# Fitting a nanobody to the helix and strand of a YlxR protein

How does a binder grip a surface where greasy and charged side chains lie side by side? The site on this YlxR family protein, from the Terrabacteria group, combines an acid-rich helix with a neighbouring strand and loops. Covering its hydrocarbon can be favourable, but covering a charge costs energy unless a partner replaces the displaced water.

Target sequence: MTRKKHKPQRTCIVCRETQDKRALIRVVRTPEGRIIIDPTGKANGRGAYLCHQQSCWQKGLQKKLLANALKITPSAEDVVALQEYLDTKLAEV

Starting nanobody sequence: EVQLLESGGGLVQAGDSLRLSCAASGRTSSINLMGWFRQAPGKEREFVAAIRLSNGGTYYADSVKGRFTISRDNAKNTVYLQMNSLKPEDTAIYYCAAIFYEYSEQQNGFGPTIYWGQGTQVTVSS

Computed backbone of the complex, before any changes:
């Protein structure tokens, strides 16, 4: 029996693989223009999804890929904070 | 909260070295990352270097790789930036930053909280 339709799927902006959205890291631009990590799917704003692989989030944090997906150029401090968070949570997600 | 105190800036000649220090006080056990940003006149603040306090992992901007080294002394809650082979384009105010990545109930997500030092001037003459 195949997967039921009500399991939402999302595509990683880097490798273009489609998976259950709970298997991906959601990065969100909030209405206030901040960049956050949204583990519950509840954060308001434009979202982009990344695999839990170092190669995907490192490439996705390049300004062009993430900026295009979120329609914003993140601040230098937000990029560094996202990189550190993702690097430290590699084994947990 | 966290207070940051920078020191070590100054006026030097191209090719010289300087060492910046940043001491953290207050709620320091929760800091994820400490590092340095810089801002030259008329430019946006840019990343320089950072170190993860848990394991010593480092990040460097491409413009300073091979010339700058960030290090830490966890016993003193202090990070250092050793700046070698300084160039006039390194002239800037250098700001220490302490970065927490905390869950925000208001935002329903993990966002950064960043504390900044007052800045220390580095001037490199030709």
């Amino acid at each position: 029996m195949t997967r039921k339709k009500h399991k939402p799927q999302r595509t990683c902006i880097v490798c273009r693989e489609t998976q259950d959205k709970r298997a991906l890291i959601r990065v969100v631009r909030t209405p206030e223009g901040r960049i956050i990590i949204d583990p519950t799917g509840k954060a308001n704003g434009r979202g982009a999804y990344l695999c839990h692989q170092q190669s995907c989030w490192q490439k996705g944090l390049q300004k062009k890929l993430l900026a295009n997906a979120l329609k914003i150029t993140p601040s230098a401090e937000d990029v560094v904070a996202l990189q550190e968070y993702l690097d430290t949570k590699l084994a947990e997600v | 909260e966290v207070q940051l105190l920078e020191s070590g800036g100054g006026l030097v000649q191209a090719g010289d070295s300087l060492r910046l220090s940043c001491a953290a006080s207050g709620r320091t056990s929760s800091i994820n990352l400490m590092g340095w940003f810089r801002q030259a006149p008329g430019k946006e603040r840019e990343f320089v270097a950072a170190i993860r306090l848990s394991n010593g992992g480092t990040y460097y901007a491409d413009s300073v790789k091979g010339r700058f080294t960030i290090s830490r002394d966890n016993a003193k809650n202090t990070v250092y930036l050793q700046m070698n082979s300084l160039k006039p384009e390194d002239t800037a105010i250098y700001y220490c930053a302490a970065i927490f990545y905390e869950y925000s109930e208001q935002q329903n997500g993990f966002g950064p909280t960043i504390y900044w030092g007052q800045g220390t001037q580095v001037t490199v003459s030709s």

Numbering is sequential along each chain, with no antibody scheme. All structures are computed, and each change in binding reflects a model's assessment of the interface rather than a measurement. Every variant is made from the best design so far, called the template, and compared with it. Substitutions are always in the nanobody.

## 1. L33T

What happens when CDR1 receives L33T? The variant is predicted to bind far more weakly. Leucine rests against the target's E84, whereas with threonine the model cannot place the nanobody reliably. A shorter, more polar side chain may cover this spot poorly, though that modest contact hardly explains so large a loss. The template stays.

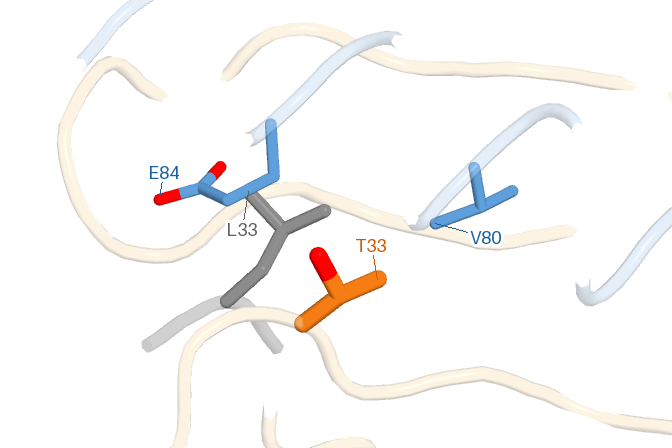
L33T near target V80 and E84, with the old side chain gray, the new one orange and target residues blue. In every panel, a dashed line is a polar contact in that particular model; some don't hold up in repeat predictions, and the text doesn't count them.

## 2. Y101K, Y103K and F110V

How does CDR3 take Y101K, Y103K and F110V together? They are expected to reduce affinity greatly, and are dropped. In the template, Y101 touches target I37, A81 and Y85, Y103 grazes P39 and T40, and F110 lies against P39 and Y85. The variant has no trustworthy docking position. Stripping aromatic rings from a largely nonpolar patch is a plausible cause, but no substitution can be singled out.

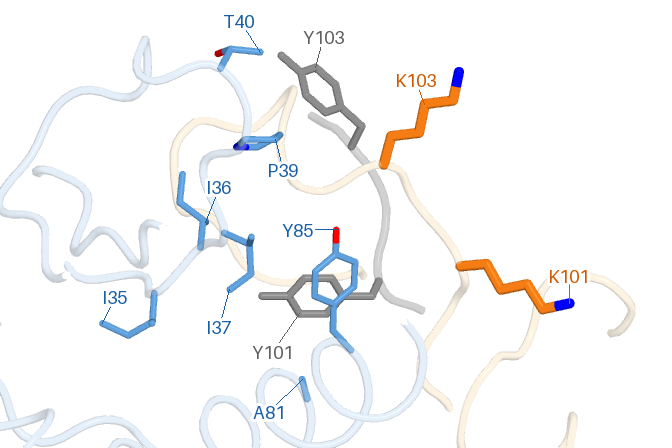
Y101K and Y103K, laid onto the earlier pose, near target I37, P39, T40, A81 and Y85.

## 3. L33S

What about L33S in CDR1? This variant also ranks far worse, and is set aside. Leucine's contact with target E84 gives way to an uncertain binding arrangement. Serine, like threonine, trades hydrocarbon for a hydroxyl, which suggests that the position needs bulk, nonpolar character or both.

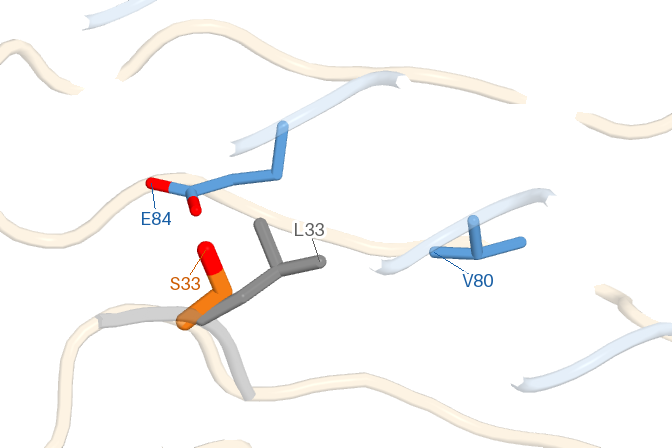
L33S, laid onto the earlier pose, near target V80 and E84.

## 4. Y101H

Where does Y101H take CDR3? It is expected to enhance affinity, and becomes the template. Tyrosine lies against target I37, A81 and Y85. Histidine gives up I37, keeps the other two, and hydrogen-bonds to E84 and the backbone of A81. The smaller ring may sit more comfortably against the helix, and the new bonds may contribute.

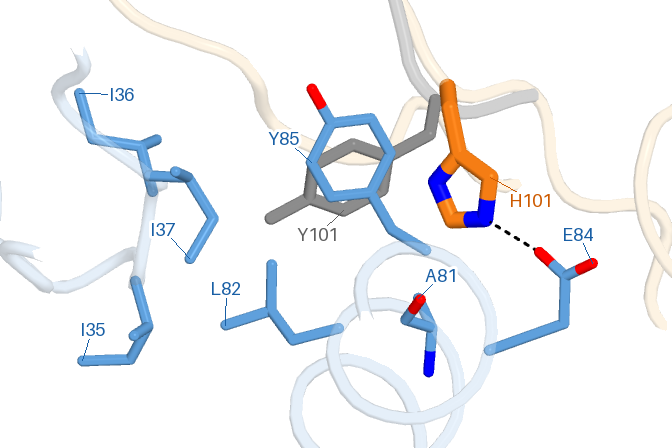
Y101H among target I37, A81, E84 and Y85.

## 5. H101I

And if the same position undergoes H101I? The variant is predicted to bind more tightly still, and is carried forward. Isoleucine loses histidine's hydrogen bonds but nestles against target A81, E84 and Y85. Elsewhere, binder Y59 gains a hydrogen bond to E84, while binder I99 leaves A81. Histidine's bonds are thus dispensable, and a compact fit seems the better explanation for both gains.

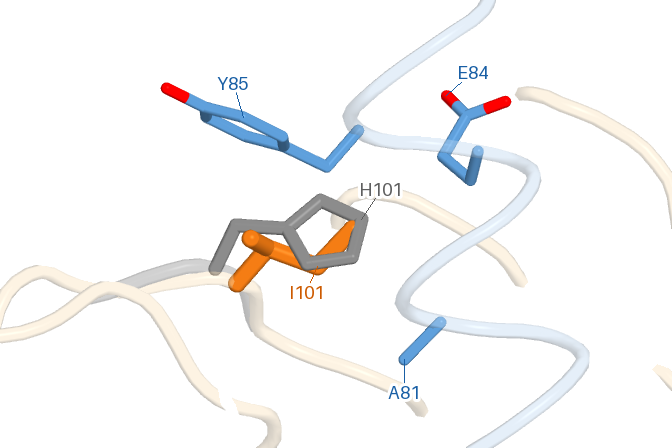
H101I beside target A81, E84 and Y85.

## 6. I114T

What does I114T do in CDR3? It ranks about the same, so the template stays. Threonine keeps isoleucine's contact with target E77 and adds a hydrogen bond to it. Meanwhile binder P112 shifts from D78 to E77, and binder W116 loses E77. The new bond may simply offset lost packing and displaced water.

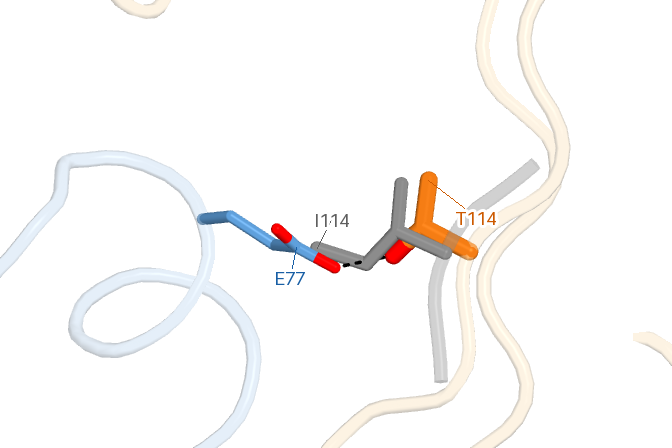
I114T beside target E77.

## 7. F110Y

How does F110Y fare in CDR3? Predicted affinity is essentially unchanged, and phenylalanine stays. Either ring lies against target P39 and Y85, and either residue forms a main-chain hydrogen bond with the backbone of I37. The added hydroxyl finds no bonding partner on the target, so it appears to be merely tolerated.

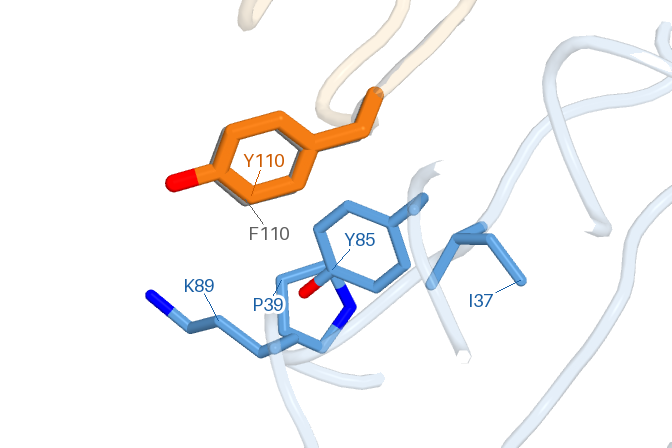
F110Y near target I37, P39 and Y85.

## 8. L33H, R52T and Y59N

What follows from L33H in CDR1 with R52T and Y59N in CDR2? The result is expected to be a much weaker binder, and is dropped. All three original residues touch target E84. R52 forms a salt bridge with it and reaches T88, while Y59 lies against Q83 and hydrogen-bonds to E84 and D87. No dependable complex emerges for the variant. Dismantling the acid's surroundings probably matters, though the individual costs are unknown.

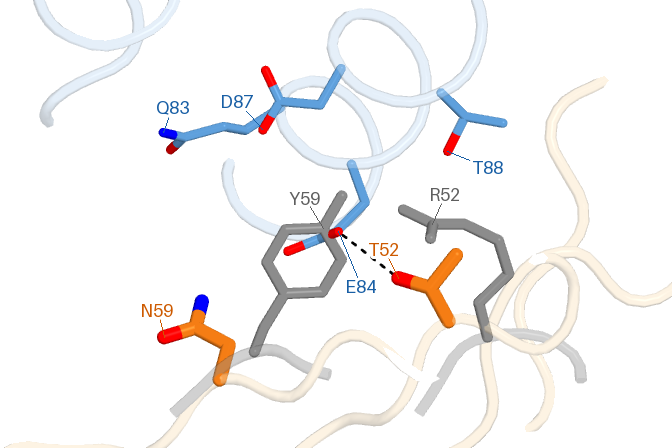
R52T and Y59N near target Q83, E84, D87 and T88.

## 9. Y103V

What comes of Y103V in CDR3? It is predicted to bind more weakly, and is not kept. Tyrosine only brushes target P39, whereas valine makes contact with Y85 and binder Y59 packs closer to D87. However, binder N108 loses A43, F110 loses Y85 and P112 loses D78. A large ring here may support the loop's shape even while touching the target very little.

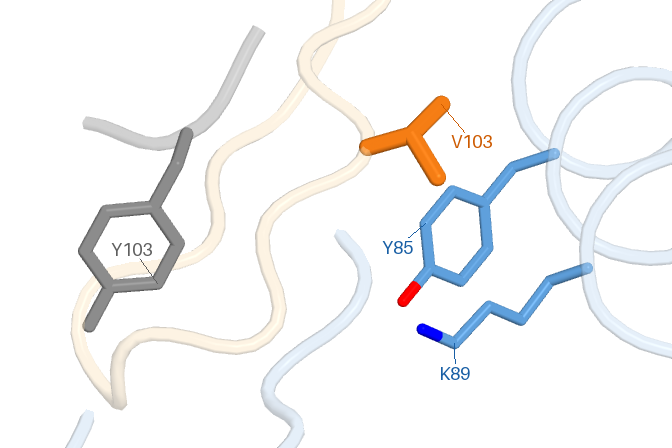
Y103V near target Y85 and K89, with the old binder laid onto the new pose.

## 10. Y103W, P112S and I114T

How do Y103W, P112S and I114T combine in CDR3? Together they are expected to enhance affinity, and all enter the template. Tryptophan settles against target P39, which tyrosine only grazed. Serine exchanges proline's packing against D78 and A81 for hydrogen bonds to R34 and D78, with a backbone bond to R34 as well. T114 stays against E77. Since I114T alone made little difference, the broader ring and the serine are likelier contributors, but neither is isolated.

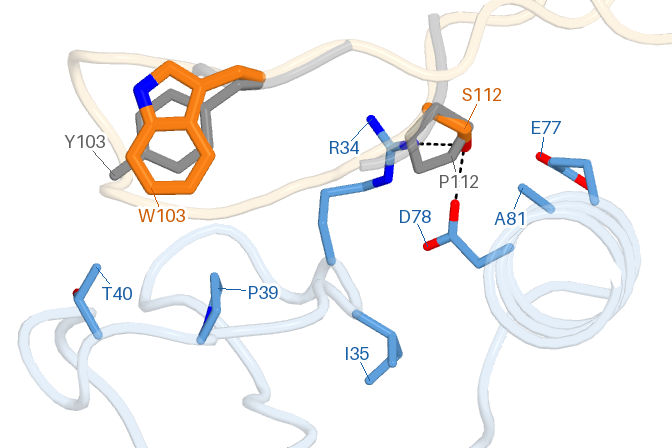
P112S and Y103W near target R34, P39, D78 and A81.

## 11. L33Q

What does L33Q bring to CDR1? Predicted affinity falls steeply, and leucine stays. Where leucine touches target E84, glutamine leaves the whole docking arrangement in doubt. Glutamine is about as large as leucine, so size alone seems insufficient. Nonpolar character or leucine's shape better fits all the replacements tried here.

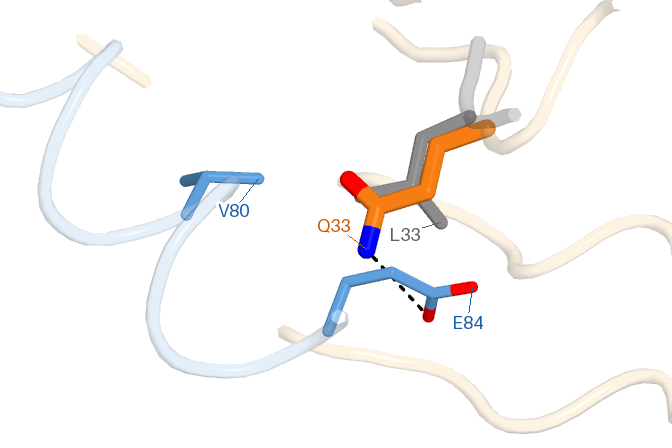
L33Q near target V80 and E84.

## 12. Y59F, I101A and G111R

What is the effect of Y59F in CDR2 with I101A and G111R in CDR3? The variant ranks far worse, and is discarded. Phenylalanine lacks tyrosine's hydrogen bonds to target E84 and D87, and only skims D87. Alanine holds none of isoleucine's contacts with A81, E84 and Y85. Arginine meets I36 more fully than glycine does, and binder L33 gains V80. These additions apparently cannot repay the losses along the helix, though the blame cannot be divided.

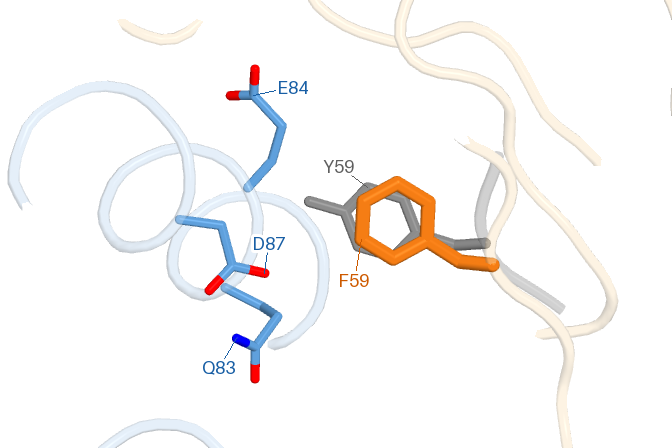
Y59F near target Q83, E84 and D87.

## 13. T114D

How does CDR3 respond to T114D? The variant is expected to be a far weaker binder, so threonine stays. Aspartate forms a salt bridge with target R34, but puts negative charge beside E77, which threonine simply touches. Binder R45 and R52 gain salt bridges to E77 and D87 respectively. Binder F37 loses V80, Y59 loses packing against E84, and S112 loses its bond to D78. Repulsion probably unsettles the interface, since uncharged isoleucine and threonine both fit here.

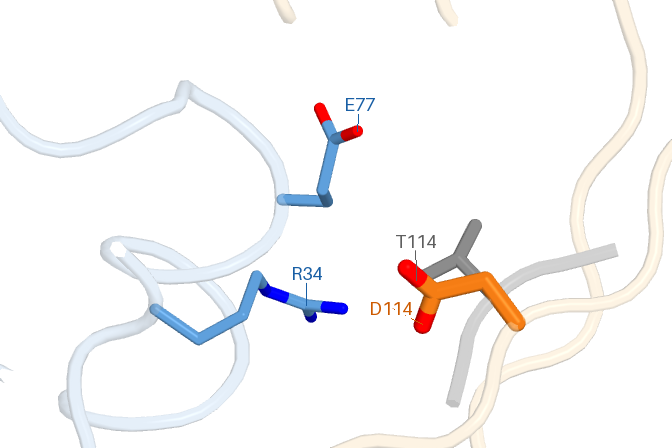
T114D near target R34 and E77.

## 14. I101Y, S112N and T114I

What do I101Y, S112N and T114I do to CDR3? They are predicted to weaken binding greatly, and none is kept. The template's I101 lies against target A81, E84 and Y85, S112 bonds to R34 and D78, and T114 touches E77. The variant cannot be positioned with confidence. Tyrosine has already ranked below isoleucine at 101, and asparagine may fit serine's place poorly, but their shares are unresolved.

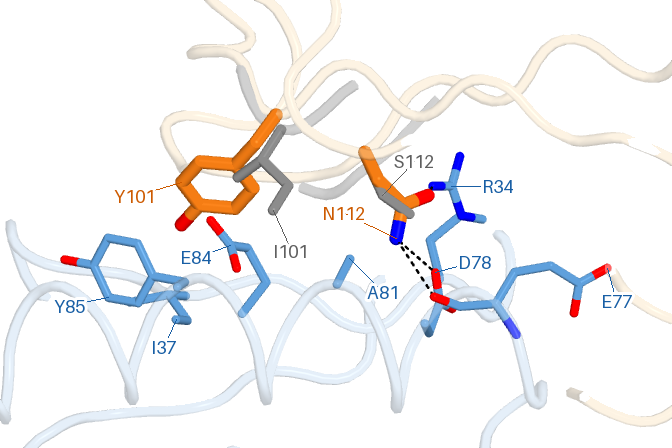
S112N and I101Y near target R34, D78, A81, E84 and Y85.

## 15. F110Y

How does F110Y behave in the present template? Again it ranks about level, and is not adopted. The backbone bond to target I37 and the ring contacts with P39 and Y85 persist, although binder N108 slips away from A43. Either aromatic ring appears to serve.

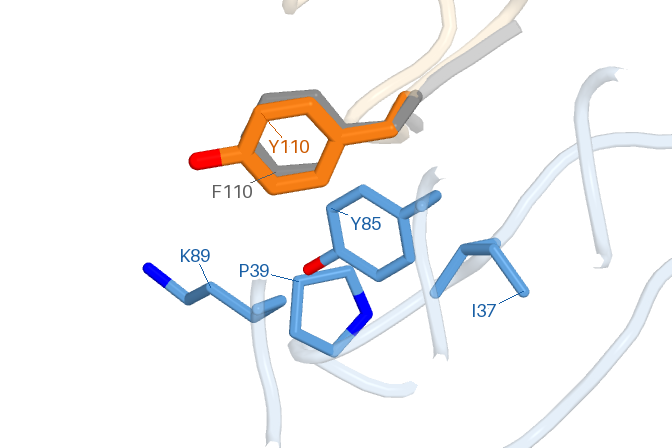
F110Y beside target I37, P39 and Y85.

## 16. Q107M

What changes with Q107M in CDR3? Expected affinity hardly moves, and glutamine stays. Both side chains lie against target T30 and I36. Their similar reach suggests that length matters more here than the chemistry of the tip.

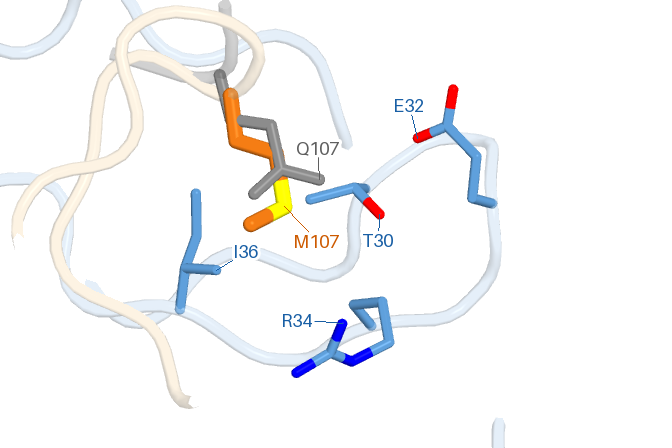
Q107M near target T30 and I36.

## 17. Y59F, N108S and G109A

Where do Y59F in CDR2 and N108S and G109A in CDR3 lead? The variant is predicted to bind more weakly, and is dropped. Phenylalanine again loses the hydrogen bonds to target E84 and D87. Serine leaves asparagine's partners K42 and A43, only brushing D38, P39 and T40. Alanine presses on I36 and D38, where glycine makes just light contacts nearby. Binder I99 gains V80, but S112 loses its bond to D78. Lost polar bonds could explain the decline, although Y59F is never tested alone.

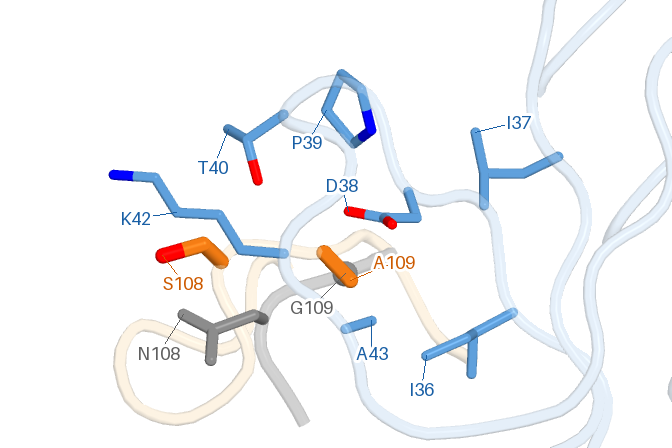
N108S and G109A near target I36, D38, K42 and A43.

## 18. I101V, Q107A and G109A

What results from I101V, Q107A and G109A in CDR3? They are expected to reduce affinity, and the template stands. Valine retains isoleucine's contacts with target A81, E84 and Y85. A107 no longer reaches T30 or I36, while A109 again meets I36 and D38, and binder N108 loses K42 and A43. The loop may be displaced here, but no single substitution can be held responsible.

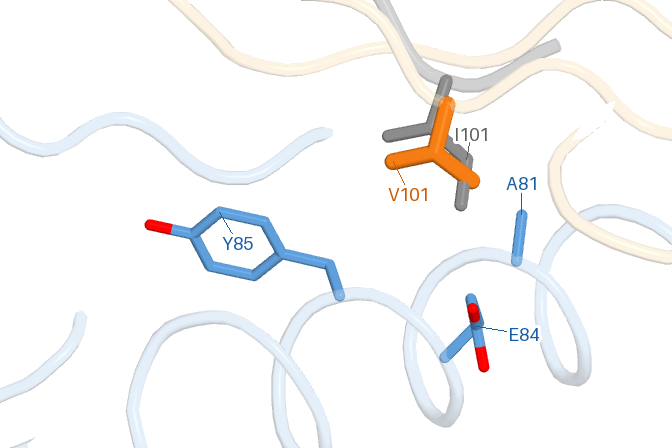
I101V beside target A81, E84 and Y85.

## What the predictions favor

The best design is variant 10, which differs from the start by Y101I, Y103W, P112S and I114T. It ranks far better than the starting nanobody, and its modelled interface is moderately confident.

Final nanobody sequence: EVQLLESGGGLVQAGDSLRLSCAASGRTSSINLMGWFRQAPGKEREFVAAIRLSNGGTYYADSVKGRFTISRDNAKNTVYLQMNSLKPEDTAIYYCAAIFIEWSEQQNGFGSTTYWGQGTQVTVSS

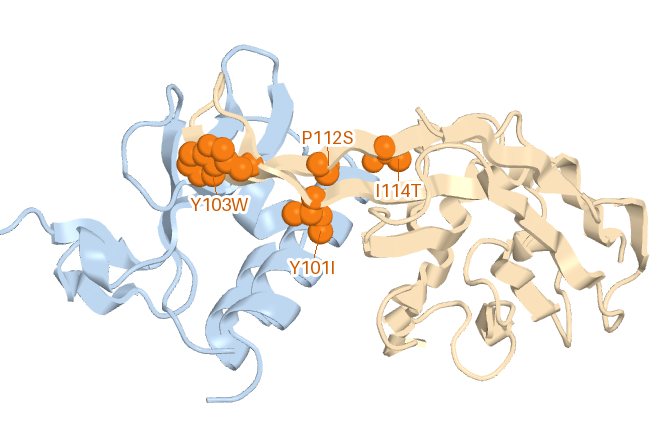
The final complex, with the target pale blue, the binder pale orange and side chains that differ from the start as orange spheres.

Along the target's helix, the predictions favor leucine at binder position 33 and a compact hydrophobic side chain, preferably isoleucine, at 101. Binder R52 and Y59 supply a positive charge and a hydroxyl for target E84 and D87, though they are only altered in combinations. Framework F37 and F47, never varied, cover target V80.

Near the strand and its adjoining loop, the favored binder has large aromatic residues at 103 and 110 against target P39, with 110 also pairing with the backbone of I37. Glutamine or methionine at 107 reaches target T30 and I36, and the best design uses S112 to link target R34 and D78. Binder position 114 accepts uncharged threonine or isoleucine.

The predictions argue against polar replacements at binder 33, valine at 103 and negative charge beside target E77. They also favor judging each new hydrogen bond or salt bridge by what happens to the packing around it.